The target is the ribosome-associated translation inhibitor RaiA from Flavobacteriaceae.

Target sequence: MDVNFNYVHVKASSRLEEMTKDKLNKLKERYDFLVAAEVFFKTENSSSNEKGRICEIKLSLPGPLIFAASNQENFDQAINKCVSEVRSQLQKRKEKMMSHT

Starting nanobody, numbered sequentially along the chain: EVQLVESGGGVVQPGGSLRLSCAASGFISSSDSMYWYRQAAGIERELIAAIYARGSTLYVDSVKGRFTISRDNSENTMYLQMNSLRAEDTGLYYCARLSSRGSGSSGGGSGASWGQGTLVTVSS

Co-folded model of the target and the binder:
């Protein structure tokens, strides 16, 4: 599937992109109605909170748009949390699509 | 908060062109993702085009080469240029916006803003 990456005050990283693409492509295998994804990697100064590594995932599918964001100590954690959150939303969408009228 | 209003729909013959506009009532950040969806009668609305924060675009196969999405952030407006229109392009065209959220925003949710739609009819 198409995955578009954006970096805000973050140096581009092929490792983060490959990690994220792998996880999103596995979601596509289970949720074949996925069309595209846009991913943001951001930093911010969160001085006392041990956080500041932000991942945002925007998913496009027939009908709704799905969004998740996570602010963590590192991008690996932020990606994992975002992917888990969008997976939950995708499962709810899939169950709704399978329900009778 | 931000309201979106589509315009530019109308009746056009096959092979014709239309330019749709999506005007926002408030500020649109260059980091916002914006989308065009369309809905034919009896069908769930479908994504047709997107323009992303970096200005890169996505088109579904049925409109590739015929439709062009663009935006003017100074005017808080997105456009869809539709060329070589076909009968199957008939439908209600919606614009949508997903803003990028800042710090402290964790978890999931729907942050999309949708317009009310503009009708495009392709008919001889």
């Amino acid at each position: 599937m198409d995955v578009n990456f954006n970096y805000v005050h973050v140096k581009a990283s092929s490792r983060l992109e490959e990690m994220t693409k792998d996880k999103l492509n596995k979601l596509k295998e289970r949720y074949d109605f996925l069309v595209a994804a846009e991913v943001f990697f951001k930093t911010e100064n969160s001085s006392s909170n041990e956080k500041g590594r932000i991942c945002e995932i925007k998913l496009s599918l027939p009908g709704p748009l799905i969004f998740a964001a996570s602010n963590q100590e590192n991008f690996d954690q932020a990606i994992n949390k975002c992917v888990s959150e969008v997976r939950s939303q995708l499962q709810k969408r899939k169950e709704k699509m399978m329900s009778h009228t | 908060e931000v309201q979106l209003v589509e315009s530019g729909g109308g009746v056009v013959q096959p092979g014709g062109s239309l330019r749709l506009s999506c005007a926002a009532s408030g500020f649109i950040s260059s980091s916002d993702s914006m989308y065009w969806y369309r809905q034919a009668a009896g069908i769930e609305r479908e994504l047709i085009a997107a323009i992303y924060a970096r200005g890169s675009t996505l088109y579904v196969d049925s409109v590739k080469g015929r439709f062009t999405i663009s935006r003017d952030n100074s005017e808080n407006t997105m456009y869809l240029q539709m060329n070589s229109l076909r009968a199957e392009d008939t439908g209600l065209y919606y614009c949508a916006r997903l803003s990028s959220r800042g710090s402290g925003s964790s978890g999931g949710g729907s942050g999309a803003s949708w317009g009310q739609g503009t009708l495009v009819t392709v008919s001889s």

All structures and binding effects here are model predictions, and experiments might show otherwise.

The first step combines S31->L in CDR1 with L58->Y in CDR2, and the variant outperforms the start in silico. Where serine only grazed the target, leucine rests against target F40 and bonds through its backbone to K58. The tyrosine trades leucine's contacts with target D2 and A36 for V35. Better cover of nonpolar surface may explain the gain, and both mutations enter the running best.

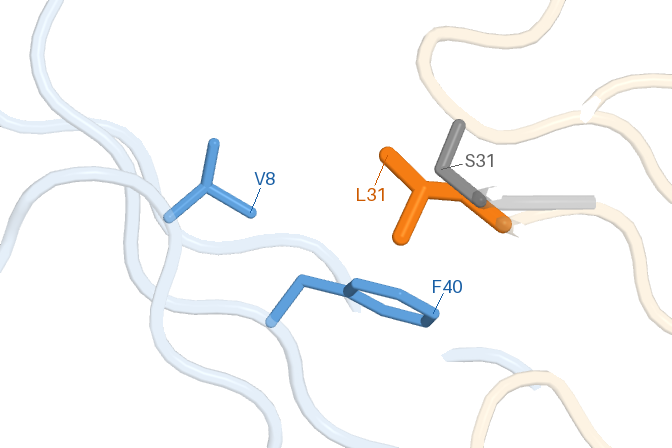
S31->L beside target V8 and F40, with the old side chain gray, the new one orange and target residues blue. Here and below, any dashes link polar atoms that lie close in one sampled model; only those that persist from model to model count as bonds in the text.

Next, R54->N in CDR2 and L98->F in CDR3 rank far worse. The arginine lay against target N6 and the leucine against K58 and L65, but the variant has no reliable placement. An aromatic ring may be too bulky at 98.

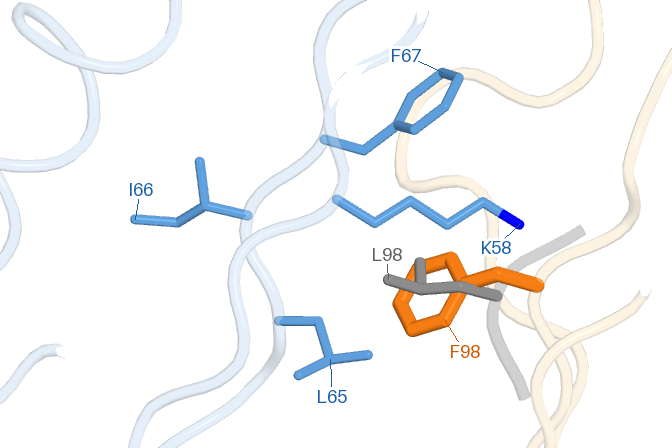
L98->F near target K58, L65 and F67.

With A53->S in CDR2 and S100->E in CDR3, the model finds binding much less likely. Alanine touched target F40, while S100 hydrogen-bonded to target K42 and E56. No dependable complex emerges, perhaps because the new glutamate repels E56.

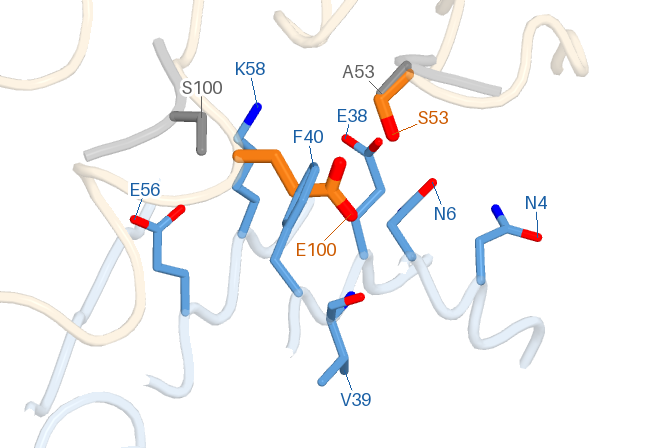
A53->S and S100->E, overlaid on the earlier pose, near target E38, F40 and E56.

Pairing A53->G with L98->W is expected to reduce affinity sharply. Glycine removes the methyl group beside target F40, and tryptophan adds considerable bulk beside K58 and L65. Either could be why the model cannot settle on a pose.

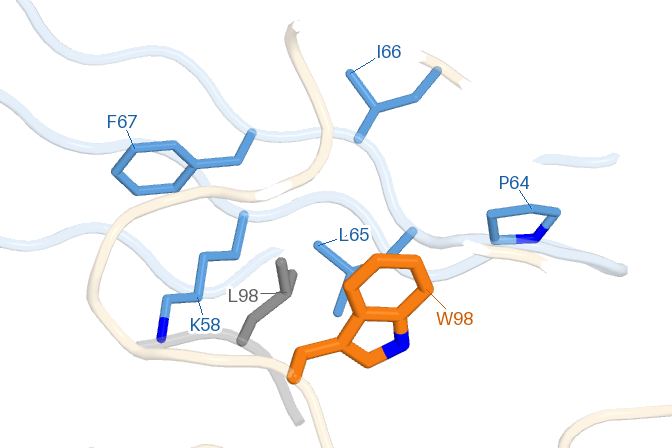
L98->W near target K58, L65 and F67.

A53->T, together with G107->N in CDR3, ranks worse. Threonine keeps alanine's contacts, reaches target N6 and adds a hydrogen bond to E38. Asparagine finds no lasting partner where glycine skimmed the surface, and binder A112 leaves target L65. The added contacts apparently fail to offset a cost at one of the mutated sites.

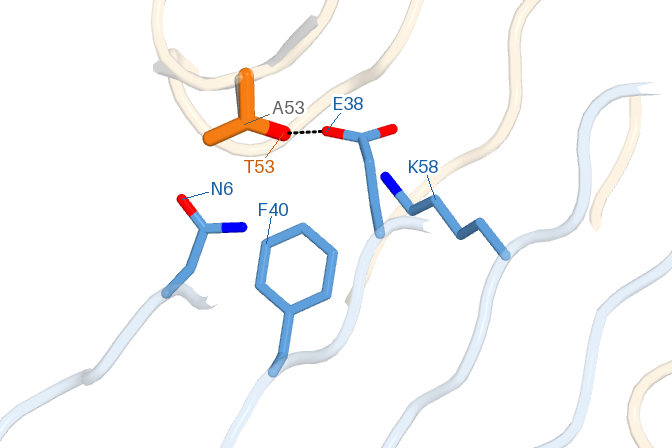
A53->T among target N6, E38 and F40.

The step to S33->E in CDR1 and L98->I underperforms badly in silico. Serine hydrogen-bonded to both E38 and K58 of the target, so a longer, negative side chain plausibly crowds the site and repels E38. Without a trustworthy pose, isoleucine's part is unclear.

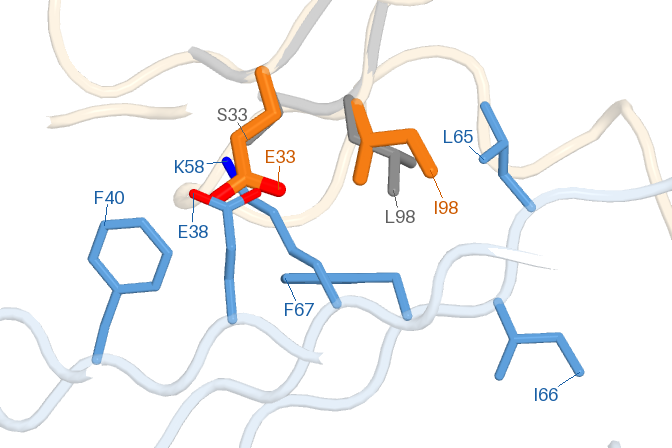
S33->E and L98->I, overlaid on the earlier pose, near target E38, K58 and L65.

Y35->Q in CDR1 plus S100->W is expected to give a much weaker binder. The mutations remove a ring lying on target L65 and a small hydroxyl bonded to K42 and E56. The binding geometry becomes uncertain, possibly through lost packing, crowding or both.

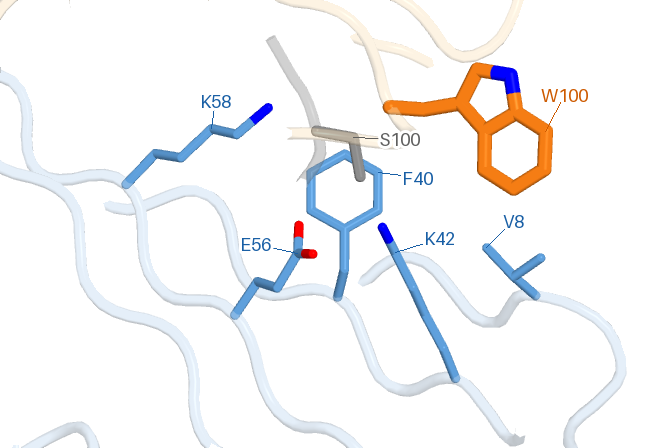
S100->W near target F40, K42, E56 and K58.

Combining the reversion L31->S with Y52->F in CDR2 ranks worse. Serine gives up leucine's hold on target F40 and the backbone bond to K58. Phenylalanine still lies against target E38 but lacks the hydroxyl that bonded to S60.

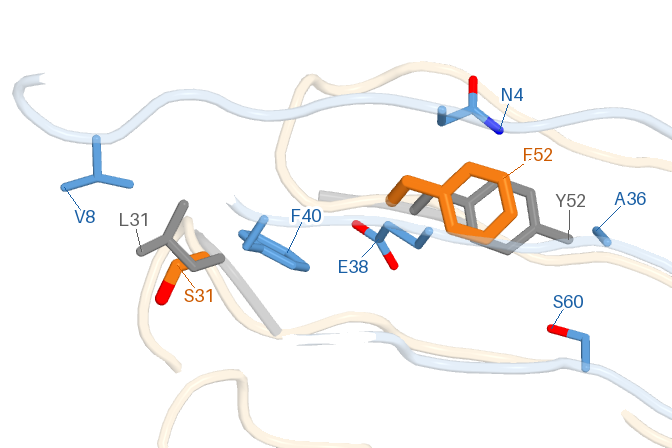
L31->S and Y52->F with target E38, F40 and S60.

When Y52->F comes with G107->P instead, the ranking is about level, and neither is kept. The bond to target S60 is again absent, and proline makes no stable contact. That bond thus seems dispensable, which points to leucine's removal as the likelier cause of the previous loss.

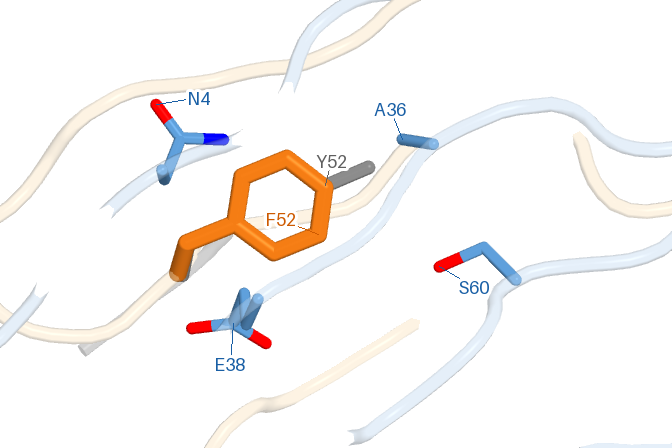
Y52->F near target A36, E38 and S60.

R54->T, with A96->V in CDR3, is expected to enhance affinity. Position 54 shifts from target N6 to N4, while valine, like alanine, only brushes L65. Binder Y37 also moves its hydrogen bond from the backbone of target L61 to that of G63. These small shifts do not clearly explain the gain, but both mutations join the running best.

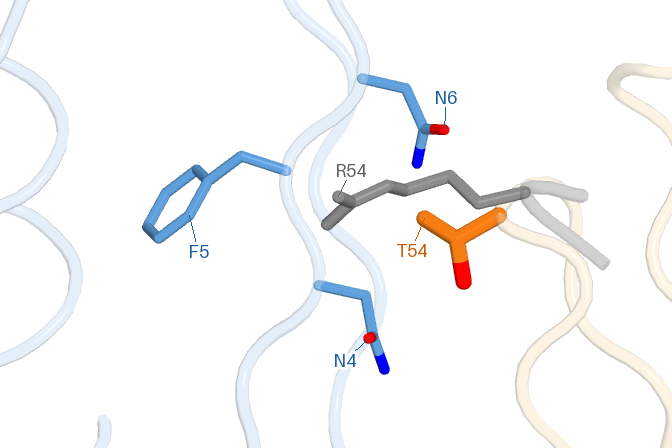
R54->T beside target N4, F5 and N6.

By the model, Y58->A and S100->P make the nanobody far less likely to bind. Alanine lacks the ring that covered target V35, and proline removes the hydroxyl bonded to E56 while constraining the loop. No convincing complex remains.

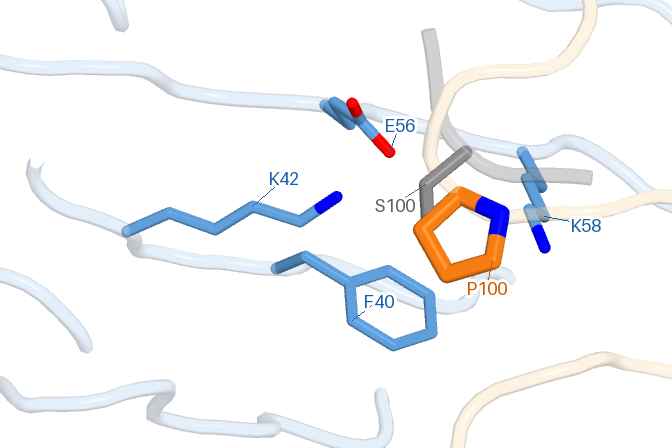
S100->P near target K42, E56 and K58.

Y35->W, paired with S99->A in CDR3, ranks far worse. Tryptophan extends beyond target L65 to K58 and S60, while position 99 stays marginal. Binder Y37 loses its bond to target G63, and binder Y52 its bond to target S60, suggesting that the larger ring displaces its neighbors.

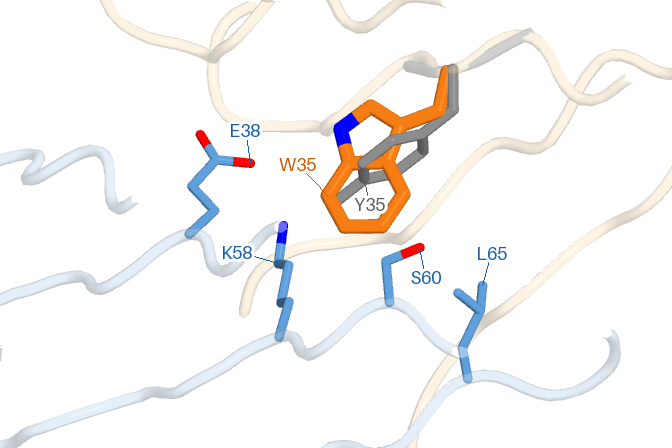
Y35->W near target K58, S60 and L65, with the old binder overlaid on the new pose.

The CDR3 mutations G104->S and S105->T leave predicted affinity essentially unchanged and are not carried forward. Position 104 remains at the fringe, and 105 loses a backbone bond to target A69, so this stretch seems to contribute little.

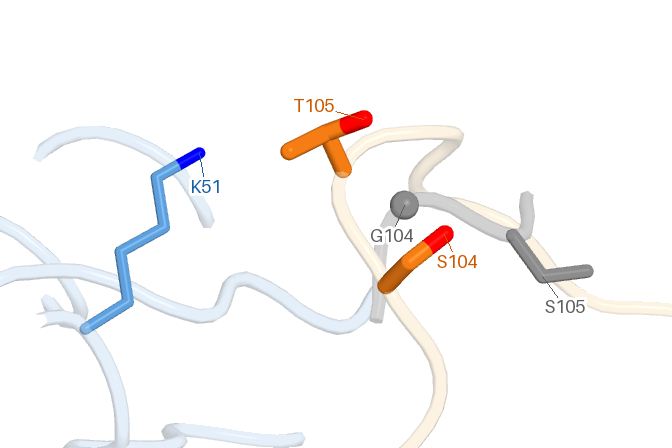
G104->S and S105->T with target K51, the old binder overlaid on the new pose.

S100->K with G104->L underperforms by a wide margin in silico. The nanobody docks differently, with leucine's backbone bonded to target A69 and lysine only loosely near K51, N71 and E73. Serine's bond to target E56 is gone. Although lysine's charge complements E56, it may be too long for the site.

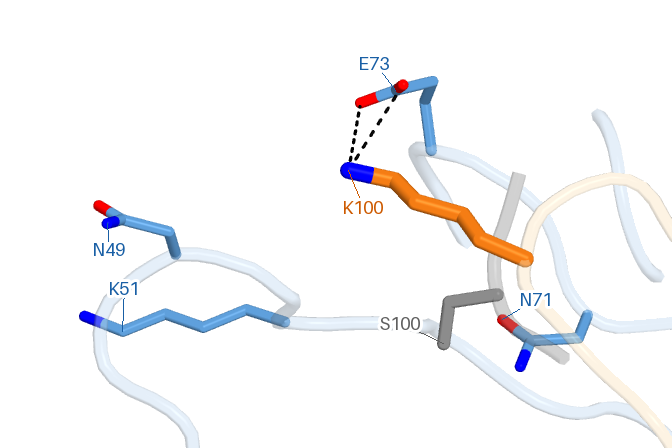
S100->K near target K51, N71 and E73, with the old binder overlaid on the new pose.

T54->N, with R101->F in CDR3, is expected to make a stronger binder. Asparagine stays against target N4. Phenylalanine keeps the backbone bond to target E56 but leaves F67 to lie across K42, I54 and E56, whose hydrocarbon portions plausibly suit a flat ring. Binder S100 switches its hydrogen bond from target E56 to K58. Both mutations pass into the running best, and asparagine's presence here casts suspicion on L98->F in the second step.

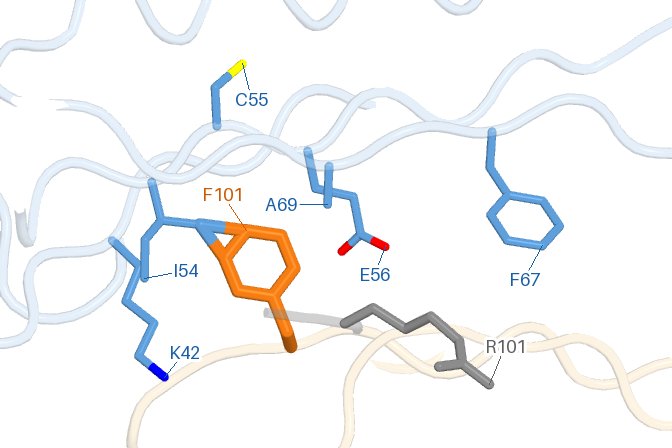
R101->F among target K42, I54, E56 and F67.

L98->I with S103->G in CDR3 ranks worse. Isoleucine retains leucine's contacts with target K58 and F67 and adds L65, while neither residue at 103 has a steady partner. The contacts do not explain the decline; altered loop shape or flexibility might.

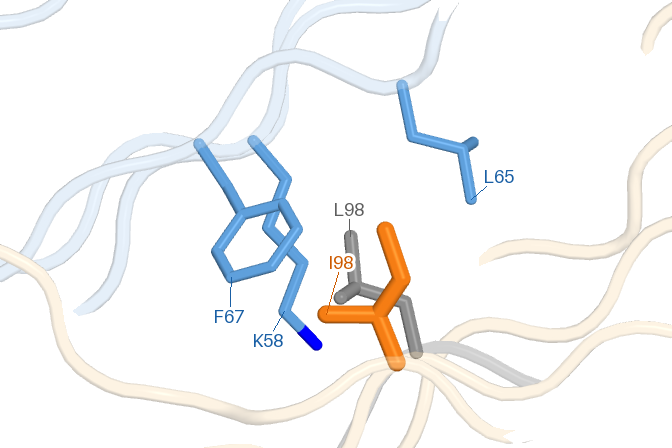
L98->I beside target K58, L65 and F67.

A large drop in affinity is expected from L31->V and S103->Y. Leucine reached target V8 and F40 and bonded through its backbone to K58, whereas the shorter valine scarcely meets the surface. Tyrosine only skims target E44 and I54, and binder F101 loses contact with I54. Both mutations may therefore disturb packing.

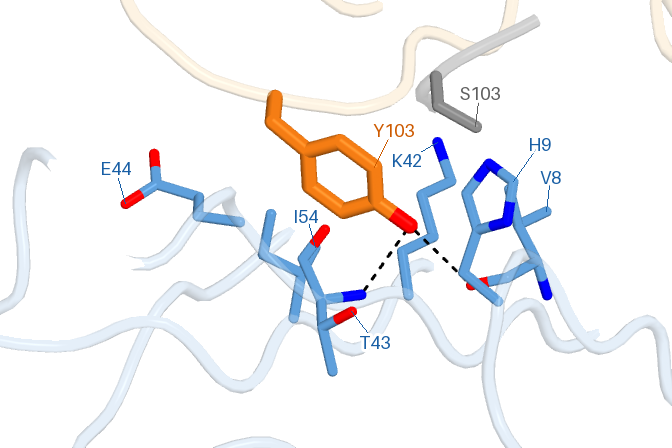
S103->Y near target K42, E44 and I54, with the old binder overlaid on the new pose.

The reversion F101->R, joined by S110->R in CDR3, underperforms in silico. Arginine at 101 makes backbone bonds to target K42 and E56 but loses the ring's packing, and position 110 remains unengaged. This supports a role for phenylalanine, though added positive charge could also matter.

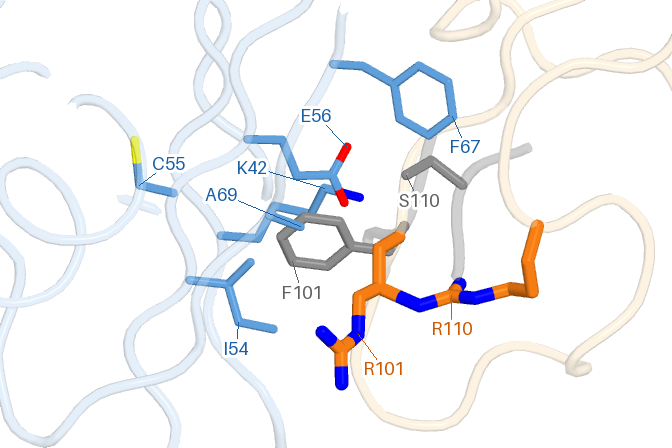
F101->R and S110->R with target K42, I54 and E56.

The best design overall carries S31->L, R54->N, L58->Y, A96->V and R101->F. It ranks far better than the start, and its interface is predicted with confidence.

Final sequence: EVQLVESGGGVVQPGGSLRLSCAASGFISSLDSMYWYRQAAGIERELIAAIYANGSTYYVDSVKGRFTISRDNSENTMYLQMNSLRAEDTGLYYCVRLSSFGSGSSGGGSGASWGQGTLVTVSS

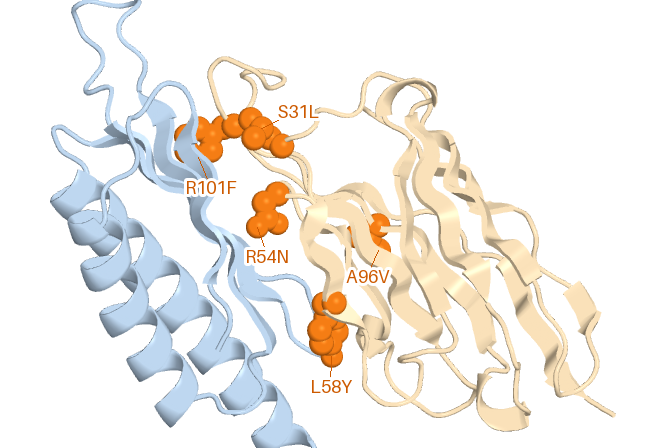
The final complex, with the target pale blue, the binder pale orange and side chains that differ from the start as orange spheres.

The predictions favor a binder that surrounds the charged residues on RaiA's strands with well-fitted nonpolar side chains. Binder L31 covers target V8 and F40, Y58 covers target V35, L98 meets target K58 and F67, and F101 spans target K42, I54 and E56. Binder Y35 and Y37 hold the target loop at L65, and framework E44 forms a salt bridge with target R93.

Close to target E38, F40 and K58, the model prefers small residues: serine at binder positions 33 and 100, and alanine at 53. Because the mutations come in pairs, individual preferences remain inferences. They argue against charge at 33 or 100, bulk or proline at 100, shortening L31, and replacing Y35 or L98, even with a residue that touches more of the target.